Side-chain replacements in an antibody Fv against a bacterial STAS domain-containing protein

The target was a STAS domain-containing protein from bacteria, with this sequence: MTIDTAITQKENETEIMITGELDEQGAEQLKEAFTALLAQAPTVVKINLIGTEIMGSSAIGKILLFYKNFTVGGGRLSVINLAPHLLELFKELKLDSLFPIVGR

The starting Fv, numbered sequentially along each chain, was: VH: QVQLQQSGAELVRAGSSVKMSCKASGYDFEFSIMNWVKQRPGQGLEWIGYIIPIVDLVSYNEKFKGKTTLTVDRSSSTAYMQLRSLTSEDAAVYFCARADFFGSVYLTRAMESWGQGTTLTVSS VL: DIQMTQTTSSLSASLGDRVTISCRASQDISKNLNWYQQKPDGTVKLLIYYASSLHSGVPSRFSGSGSGTDYSLTISNLEHEDIATYFCQQSRRFPRTFGGGTKLEIK

Predicted starting complex, target first:
Amino acid sequence: MTIDTAITQKENETEIMITGELDEQGAEQLKEAFTALLAQAPTVVKINLIGTEIMGSSAIGKILLFYKNFTVGGGRLSVINLAPHLLELFKELKLDSLFPIVGR
Amino acid sequence: QVQLQQSGAELVRAGSSVKMSCKASGYDFEFSIMNWVKQRPGQGLEWIGYIIPIVDLVSYNEKFKGKTTLTVDRSSSTAYMQLRSLTSEDAAVYFCARADFFGSVYLTRAMESWGQGTTLTVSS
Amino acid sequence: DIQMTQTTSSLSASLGDRVTISCRASQDISKNLNWYQQKPDGTVKLLIYYASSLHSGVPSRFSGSGSGTDYSLTISNLEHEDIATYFCQQSRRFPRTFGGGTKLEIK
């Protein structure tokens, strides 16, 4: 199982669009993409999940690790285009208290 | 093998506070959810709240807001629950119970592994 | 809050029997229903999650079913080690809430 990532940079904002299944293997690929993204020292990141319907708990963990590493340097994260069931799960975990979360 | 070792039984005076611990091993403590559950004798179970160790995010059942404080020490893989202003209604067995972020989201919503419980007795 | 009701508080059965324990939610929980076993010594184990998914290491004589507001746990071929109290718990919304429990005795 694989994912594709597409990074778009506009002025002060970096968007990473993720397409594919965020199962255990996809979550590891996501971690690798996040590590590479952190090395570019962005200041604002949007994680775009328009292409993701399936997300295992491992991917949530990787997003939280990215959030922690990114915000220690003053970065600002948001997550956009969550499928309804993923939006519900993120709100149940109160992740919207950590970063903005927007549904489709 | 996942193990949650809870601190021993407590006898504490009404009006005081108590802090109990739950030491975790056999899994990735940071990438998990630690729940706490209350069981009074002869009664069902009540969910107190959870903490997500990697980000120190806490969510409380409103019934326990103000009564409880959940914390973690990530370096020792230990979760803590403090209860304040103890009354006889706080006398119970308290469980820690974890879910992790690996596998199904439906299993993450469950309490997969439980500690043995800590019995709290409150004296007047 | 979602109220969880287990109307049978205790039940007695013979070794080898099949028993069914019921659990009702006060509103639709869309299969977000878990079952736990608490042994007489107080230890608690997850049996079933998401209404019907058997947790790793749980004997196949345990099964779960249901949807909407009505759920059940079935234990076939009862064994002495099945003496316990069984709790349902909804995971659809916070706060998580539990049923009152059903105590199973083997006669």

All structures here were modeled, so every effect on binding is a prediction rather than a measurement.

The first design, heavy-chain Y50D, was predicted to destabilize binding. The tyrosine, in CDR-H2, had hydrogen-bonded to the backbone of target L93, whereas the much shorter aspartate made no steady contact. Heavy-chain T108 also lost its hydrogen bond to target S57. The starting Fv remained the incumbent, the best design so far.

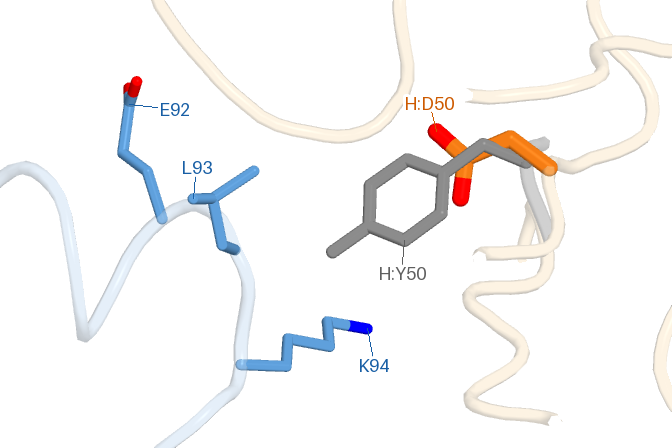
Heavy-chain Y50D is shown near target E92, L93 and K94, with the old side chain gray, the new one orange and the target blue. Each close-up shows one of several predicted models, with close polar atoms joined by dashes; a bond that most other predictions lack is treated as absent in the text.

Heavy-chain F101L loosened the modeled hold on the target and was discarded. In CDR-H3, the phenylalanine had packed against helical target residues S57, I60, G61 and L64. Leucine kept a backbone hydrogen bond with target S58 but none of that packing, which suggested that a smaller hydrophobic group could not replace the broad ring.

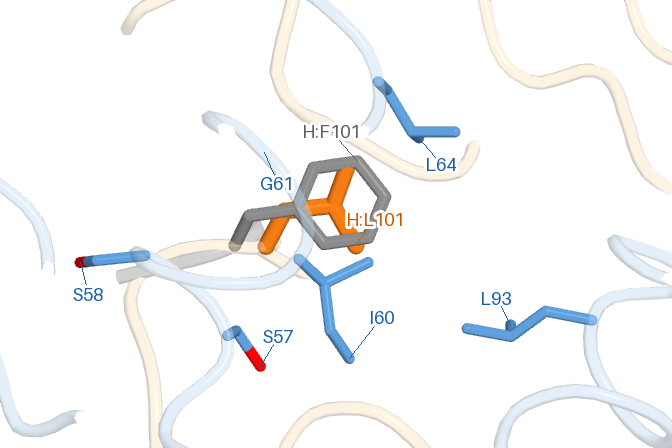
Heavy-chain F101L is shown with target S57, S58, I60, G61, L64 and L93.

With heavy-chain F101T and light-chain S91H, predicted binding deteriorated, and neither was kept. Threonine gave up the ring's packing and offered only a backbone hydrogen bond to target S57. Light-chain position 91 grazed target E92 both before and after. The lost ring was the likelier cause, although the pairing prevented a firm assignment.

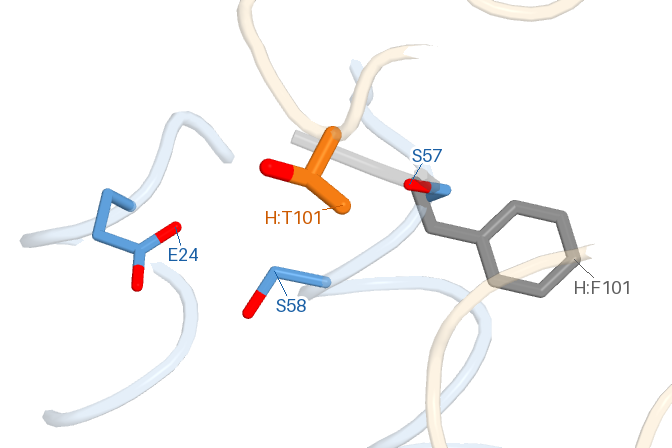
Heavy-chain F101T is shown near target E24, S57 and S58, with the old binder superimposed on the new pose.

Heavy-chain Y50M with light-chain F94K was computed to be strongly destabilizing and was dropped. The pair removed both the hydroxyl that bonded to target L93 and a CDR-L3 ring that lay against target E92. The variant could not be placed reliably on the target, so its contacts were unknown.

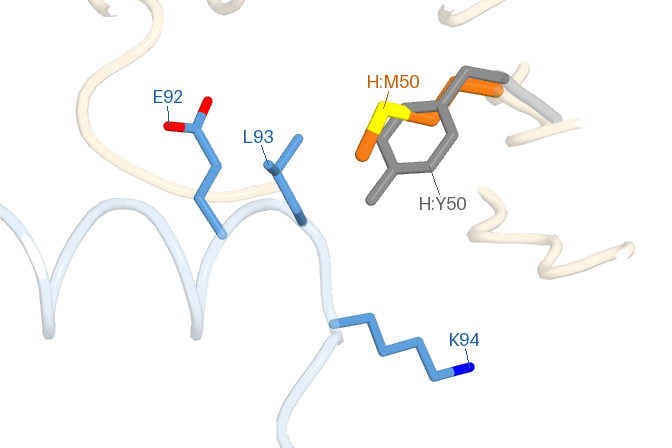
Heavy-chain Y50M is shown with target E92, L93 and K94.

Heavy-chain F101I made the predicted hold far looser and was also rejected. No dependable model of the complex emerged. Like leucine, isoleucine preserved hydrophobicity without the flat ring, again suggesting that shape mattered against the target helix around G61.

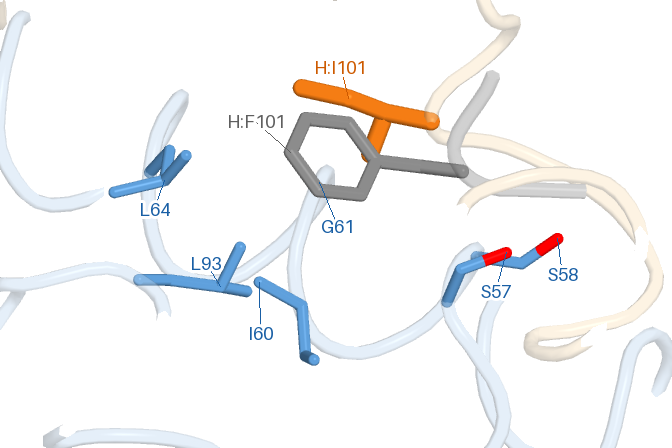
Heavy-chain F101I is shown with target S57, S58, I60, G61, L64 and L93.

For heavy-chain Y50E, binding was expected to persist about unchanged, and the incumbent stayed. Glutamate, like aspartate, lost the bond to target L93 and found no steady partner, so that bond appeared dispensable. New packing of heavy-chain L107 on target L93 may have compensated, but the contacts did not clearly explain why the two acids differed.

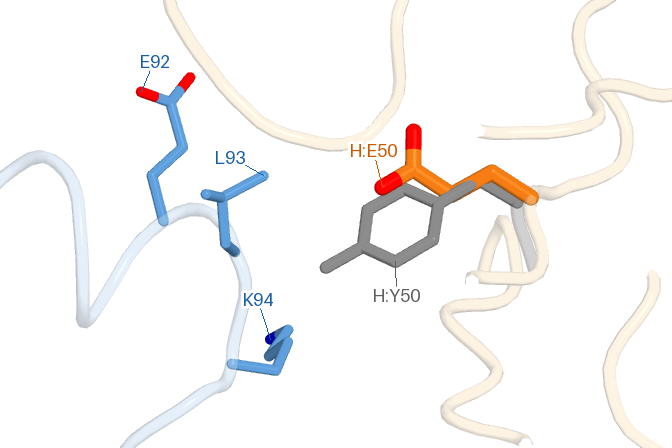
Heavy-chain Y50E is shown with target E92, L93 and K94.

Heavy-chain F102N with light-chain F94Y was predicted to be strongly stabilizing and became the incumbent. Heavy-chain F102 had rested on target S58. Now the backbones of N102 and neighboring G103 hydrogen-bonded to target S57, and that of heavy-chain V58 to target K94. The light-chain tyrosine packed on target E92 as phenylalanine had. A smaller, polar residue may have let CDR-H3 settle against the serines, but neither replacement was tested alone.

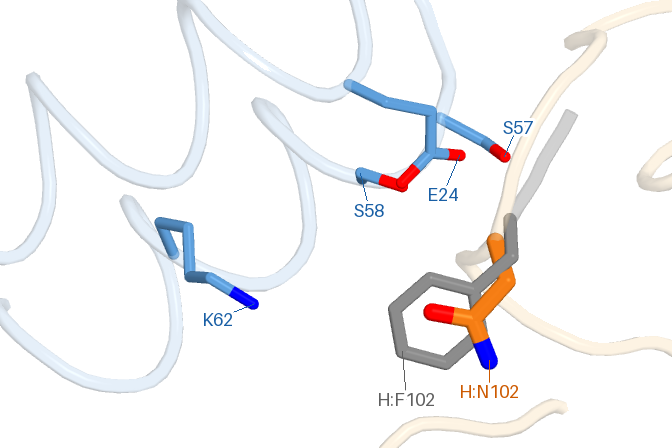
Heavy-chain F102N is shown with target E24, S57, S58 and K62.

Heavy-chain N102T loosened the computed hold, so asparagine stayed. Threonine lost the backbone bond to target S57 and only brushed target E24, S57 and S58. Polarity alone was evidently insufficient, perhaps because a β-branched residue favors different loop conformations.

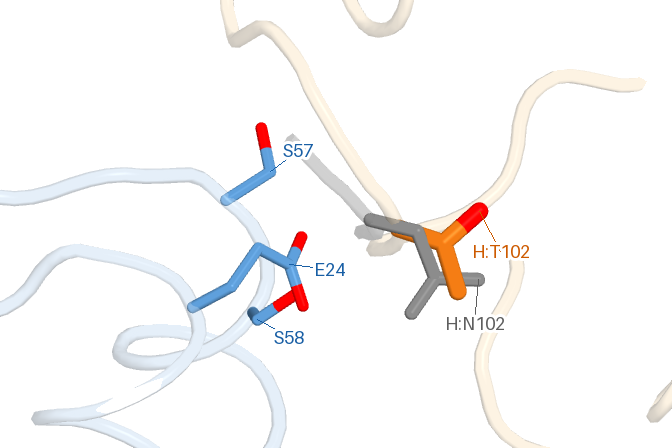
Heavy-chain N102T is shown with target E24, S57 and S58.

With heavy-chain E30M and I52L, modeled binding deteriorated, and the pair was discarded. Position 30, in CDR-H1, stayed marginal to target K68 but lost its complementary charge. Position 52, in CDR-H2, went from skimming target L64 and L93 to skimming L64 and L95. Heavy-chain V58 and N102 lost their backbone bonds and F101 its packing on target I60, suggesting that peripheral changes had disturbed the central fit.

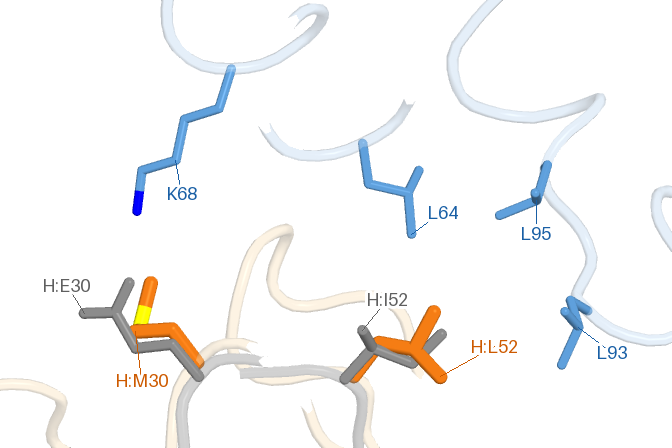
Heavy-chain I52L and E30M are shown with target L64, K68, L93 and L95.

Heavy-chain V105M with light-chain R96L was predicted to destabilize binding and was not kept. The CDR-H3 valine had packed on target G56, S57 and L89, whereas the longer methionine retained only G56. Leucine removed a positive charge from the vicinity of target E92. Heavy-chain V58, N102 and T108 also lost hydrogen bonds, and either replacement could have been responsible.

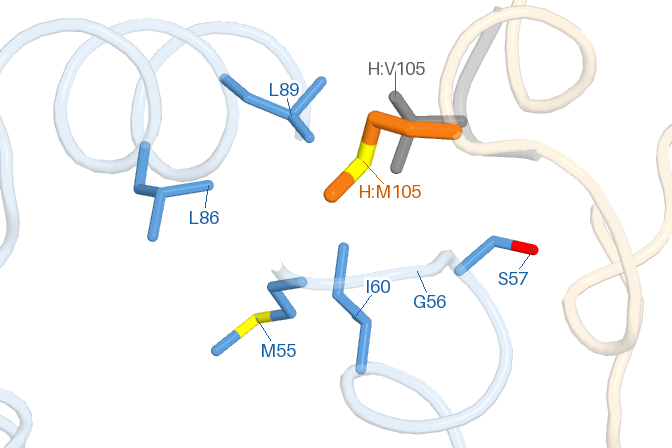
Heavy-chain V105M is shown with target M55, G56, S57, I60, L86 and L89.

Heavy-chain I33T with light-chain Y94W left the predicted hold much looser, and the incumbent stood. Threonine lost isoleucine's faint contact with target L93. Tryptophan still packed on target E92 and even added a hydrogen bond to its backbone, but heavy-chain I54 and F101 lost packing on target L65 and I60, respectively. The larger ring may have shifted the Fv, though its effect was not isolated.

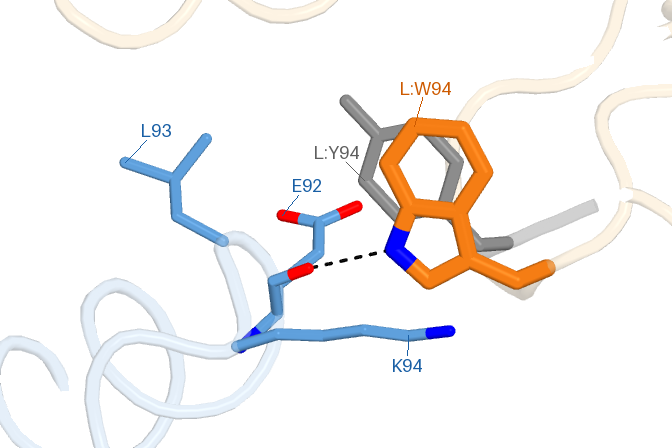
Light-chain Y94W is shown with target E92, L93 and K94.

With heavy-chain I54L and light-chain R93G, expected binding remained much the same, and neither was adopted. The CDR-H2 leucine kept the packing on target L64 and L65 and added packing and a backbone bond to target K68, while heavy-chain N102 lost its bond to target S57. Light-chain position 93 stayed marginal to target E92. Additional contacts at one site thus brought no net gain.

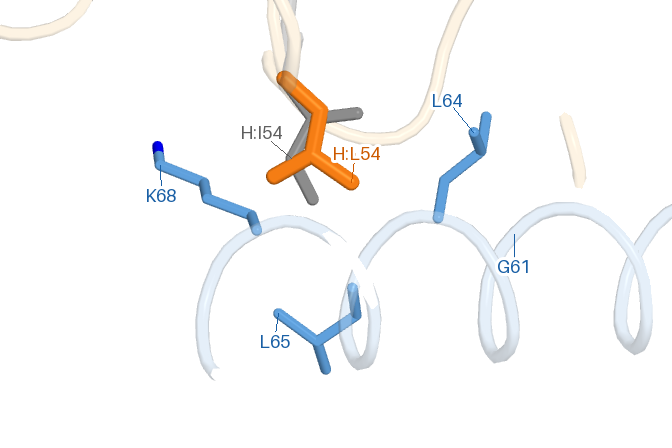
Heavy-chain I54L is shown with target G61, L64, L65 and K68.

Heavy-chain T108Q was computed to stabilize binding and became the incumbent. In CDR-H3, threonine had hydrogen-bonded to target S57, and the longer glutamine packed against that serine instead. Its reach may have given a closer fit. The gain came despite the loss of the heavy-chain N102 bond to the same serine, so that bond was apparently not essential.

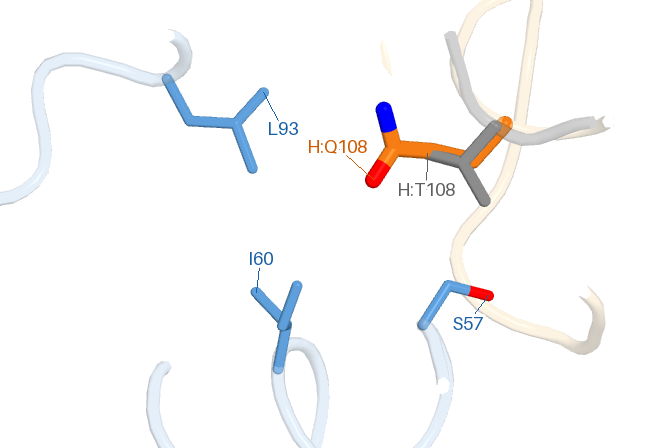
Heavy-chain T108Q is shown with target S57, I60 and L93.

Heavy-chain G103A with light-chain Y94H made the modeled hold far looser and was rejected. The glycine backbone had bonded to target E24 and S57, but alanine kept only a bond to S57. Histidine scarcely reached target E92, on which tyrosine had packed. Reduced loop flexibility and lost ring packing were both plausible causes.

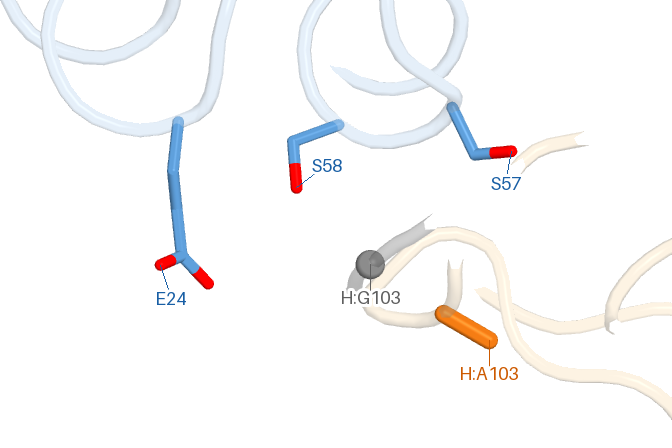
Heavy-chain G103A is shown with target E24, S57 and S58.

With heavy-chain F31I and S104L, predicted binding improved, and both were retained. In CDR-H1, the incumbent's phenylalanine had packed only on target L65, while isoleucine also reached target G61. Position 104 remained at the fringe of target S57. Heavy-chain F101 gained packing on target L93 and N102 recovered its bond, although heavy-chain E30 lost a salt bridge to target K68, I54 some packing and F101 a backbone bond. Better nonpolar fit may have outweighed these losses, but the credit could not be divided.

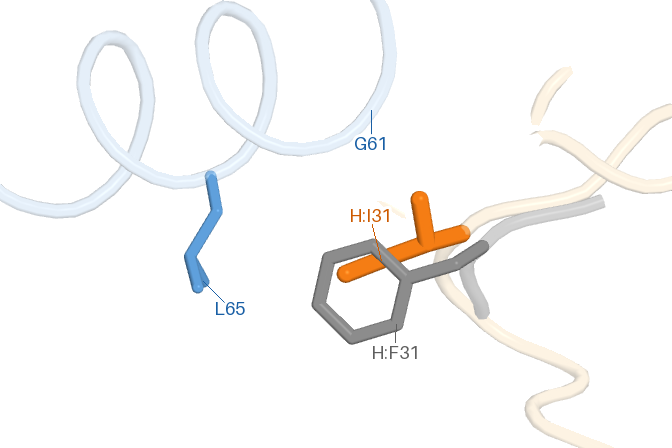
Heavy-chain F31I is shown with target G61 and L65.

This design was the best overall, with a confidently modeled interface and far better predicted binding than the start. It carried heavy-chain F31I, F102N, S104L and T108Q and light-chain F94Y: VH: QVQLQQSGAELVRAGSSVKMSCKASGYDFEISIMNWVKQRPGQGLEWIGYIIPIVDLVSYNEKFKGKTTLTVDRSSSTAYMQLRSLTSEDAAVYFCARADFNGLVYLQRAMESWGQGTTLTVSS VL: DIQMTQTTSSLSASLGDRVTISCRASQDISKNLNWYQQKPDGTVKLLIYYASSLHSGVPSRFSGSGSGTDYSLTISNLEHEDIATYFCQQSRRYPRTFGGGTKLEIK

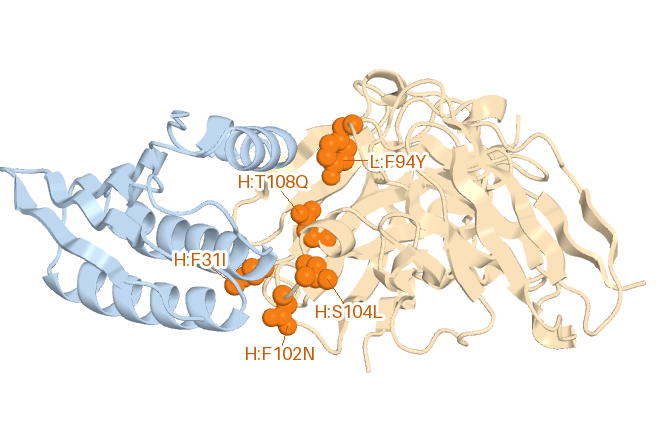
The final complex is shown with the target pale blue, the binder pale orange and the side chains that differ from the start as orange spheres.

The predictions favored, most clearly, phenylalanine at heavy-chain 101, spread across target S57, I60, G61, L64 and L93. Nonpolar heavy-chain I31, I54, V55 and L57 extended this cover over target L65, Y67 and L98. Around target S57, the preferred heavy-chain residues were asparagine at 102 and glutamine at 108, with glycine at 103 supplying backbone bonds and a compact valine at 105. On the acidic side, heavy-chain R109 and light-chain R92 paired with target E92 and E88, respectively, though neither was varied, and light-chain Y94 lay against target E92.

The models disfavored smaller side chains at heavy-chain 101, threonine at 102 and aspartate at 50, where glutamate was tolerated. Larger residues at heavy-chain 103 and 105, and lysine, tryptophan or histidine at light-chain 94, also fared poorly, although only paired replacements tested them. Overall, predicted binding seemed to depend more on how well the loops fitted the target's helices than on any single hydrogen bond.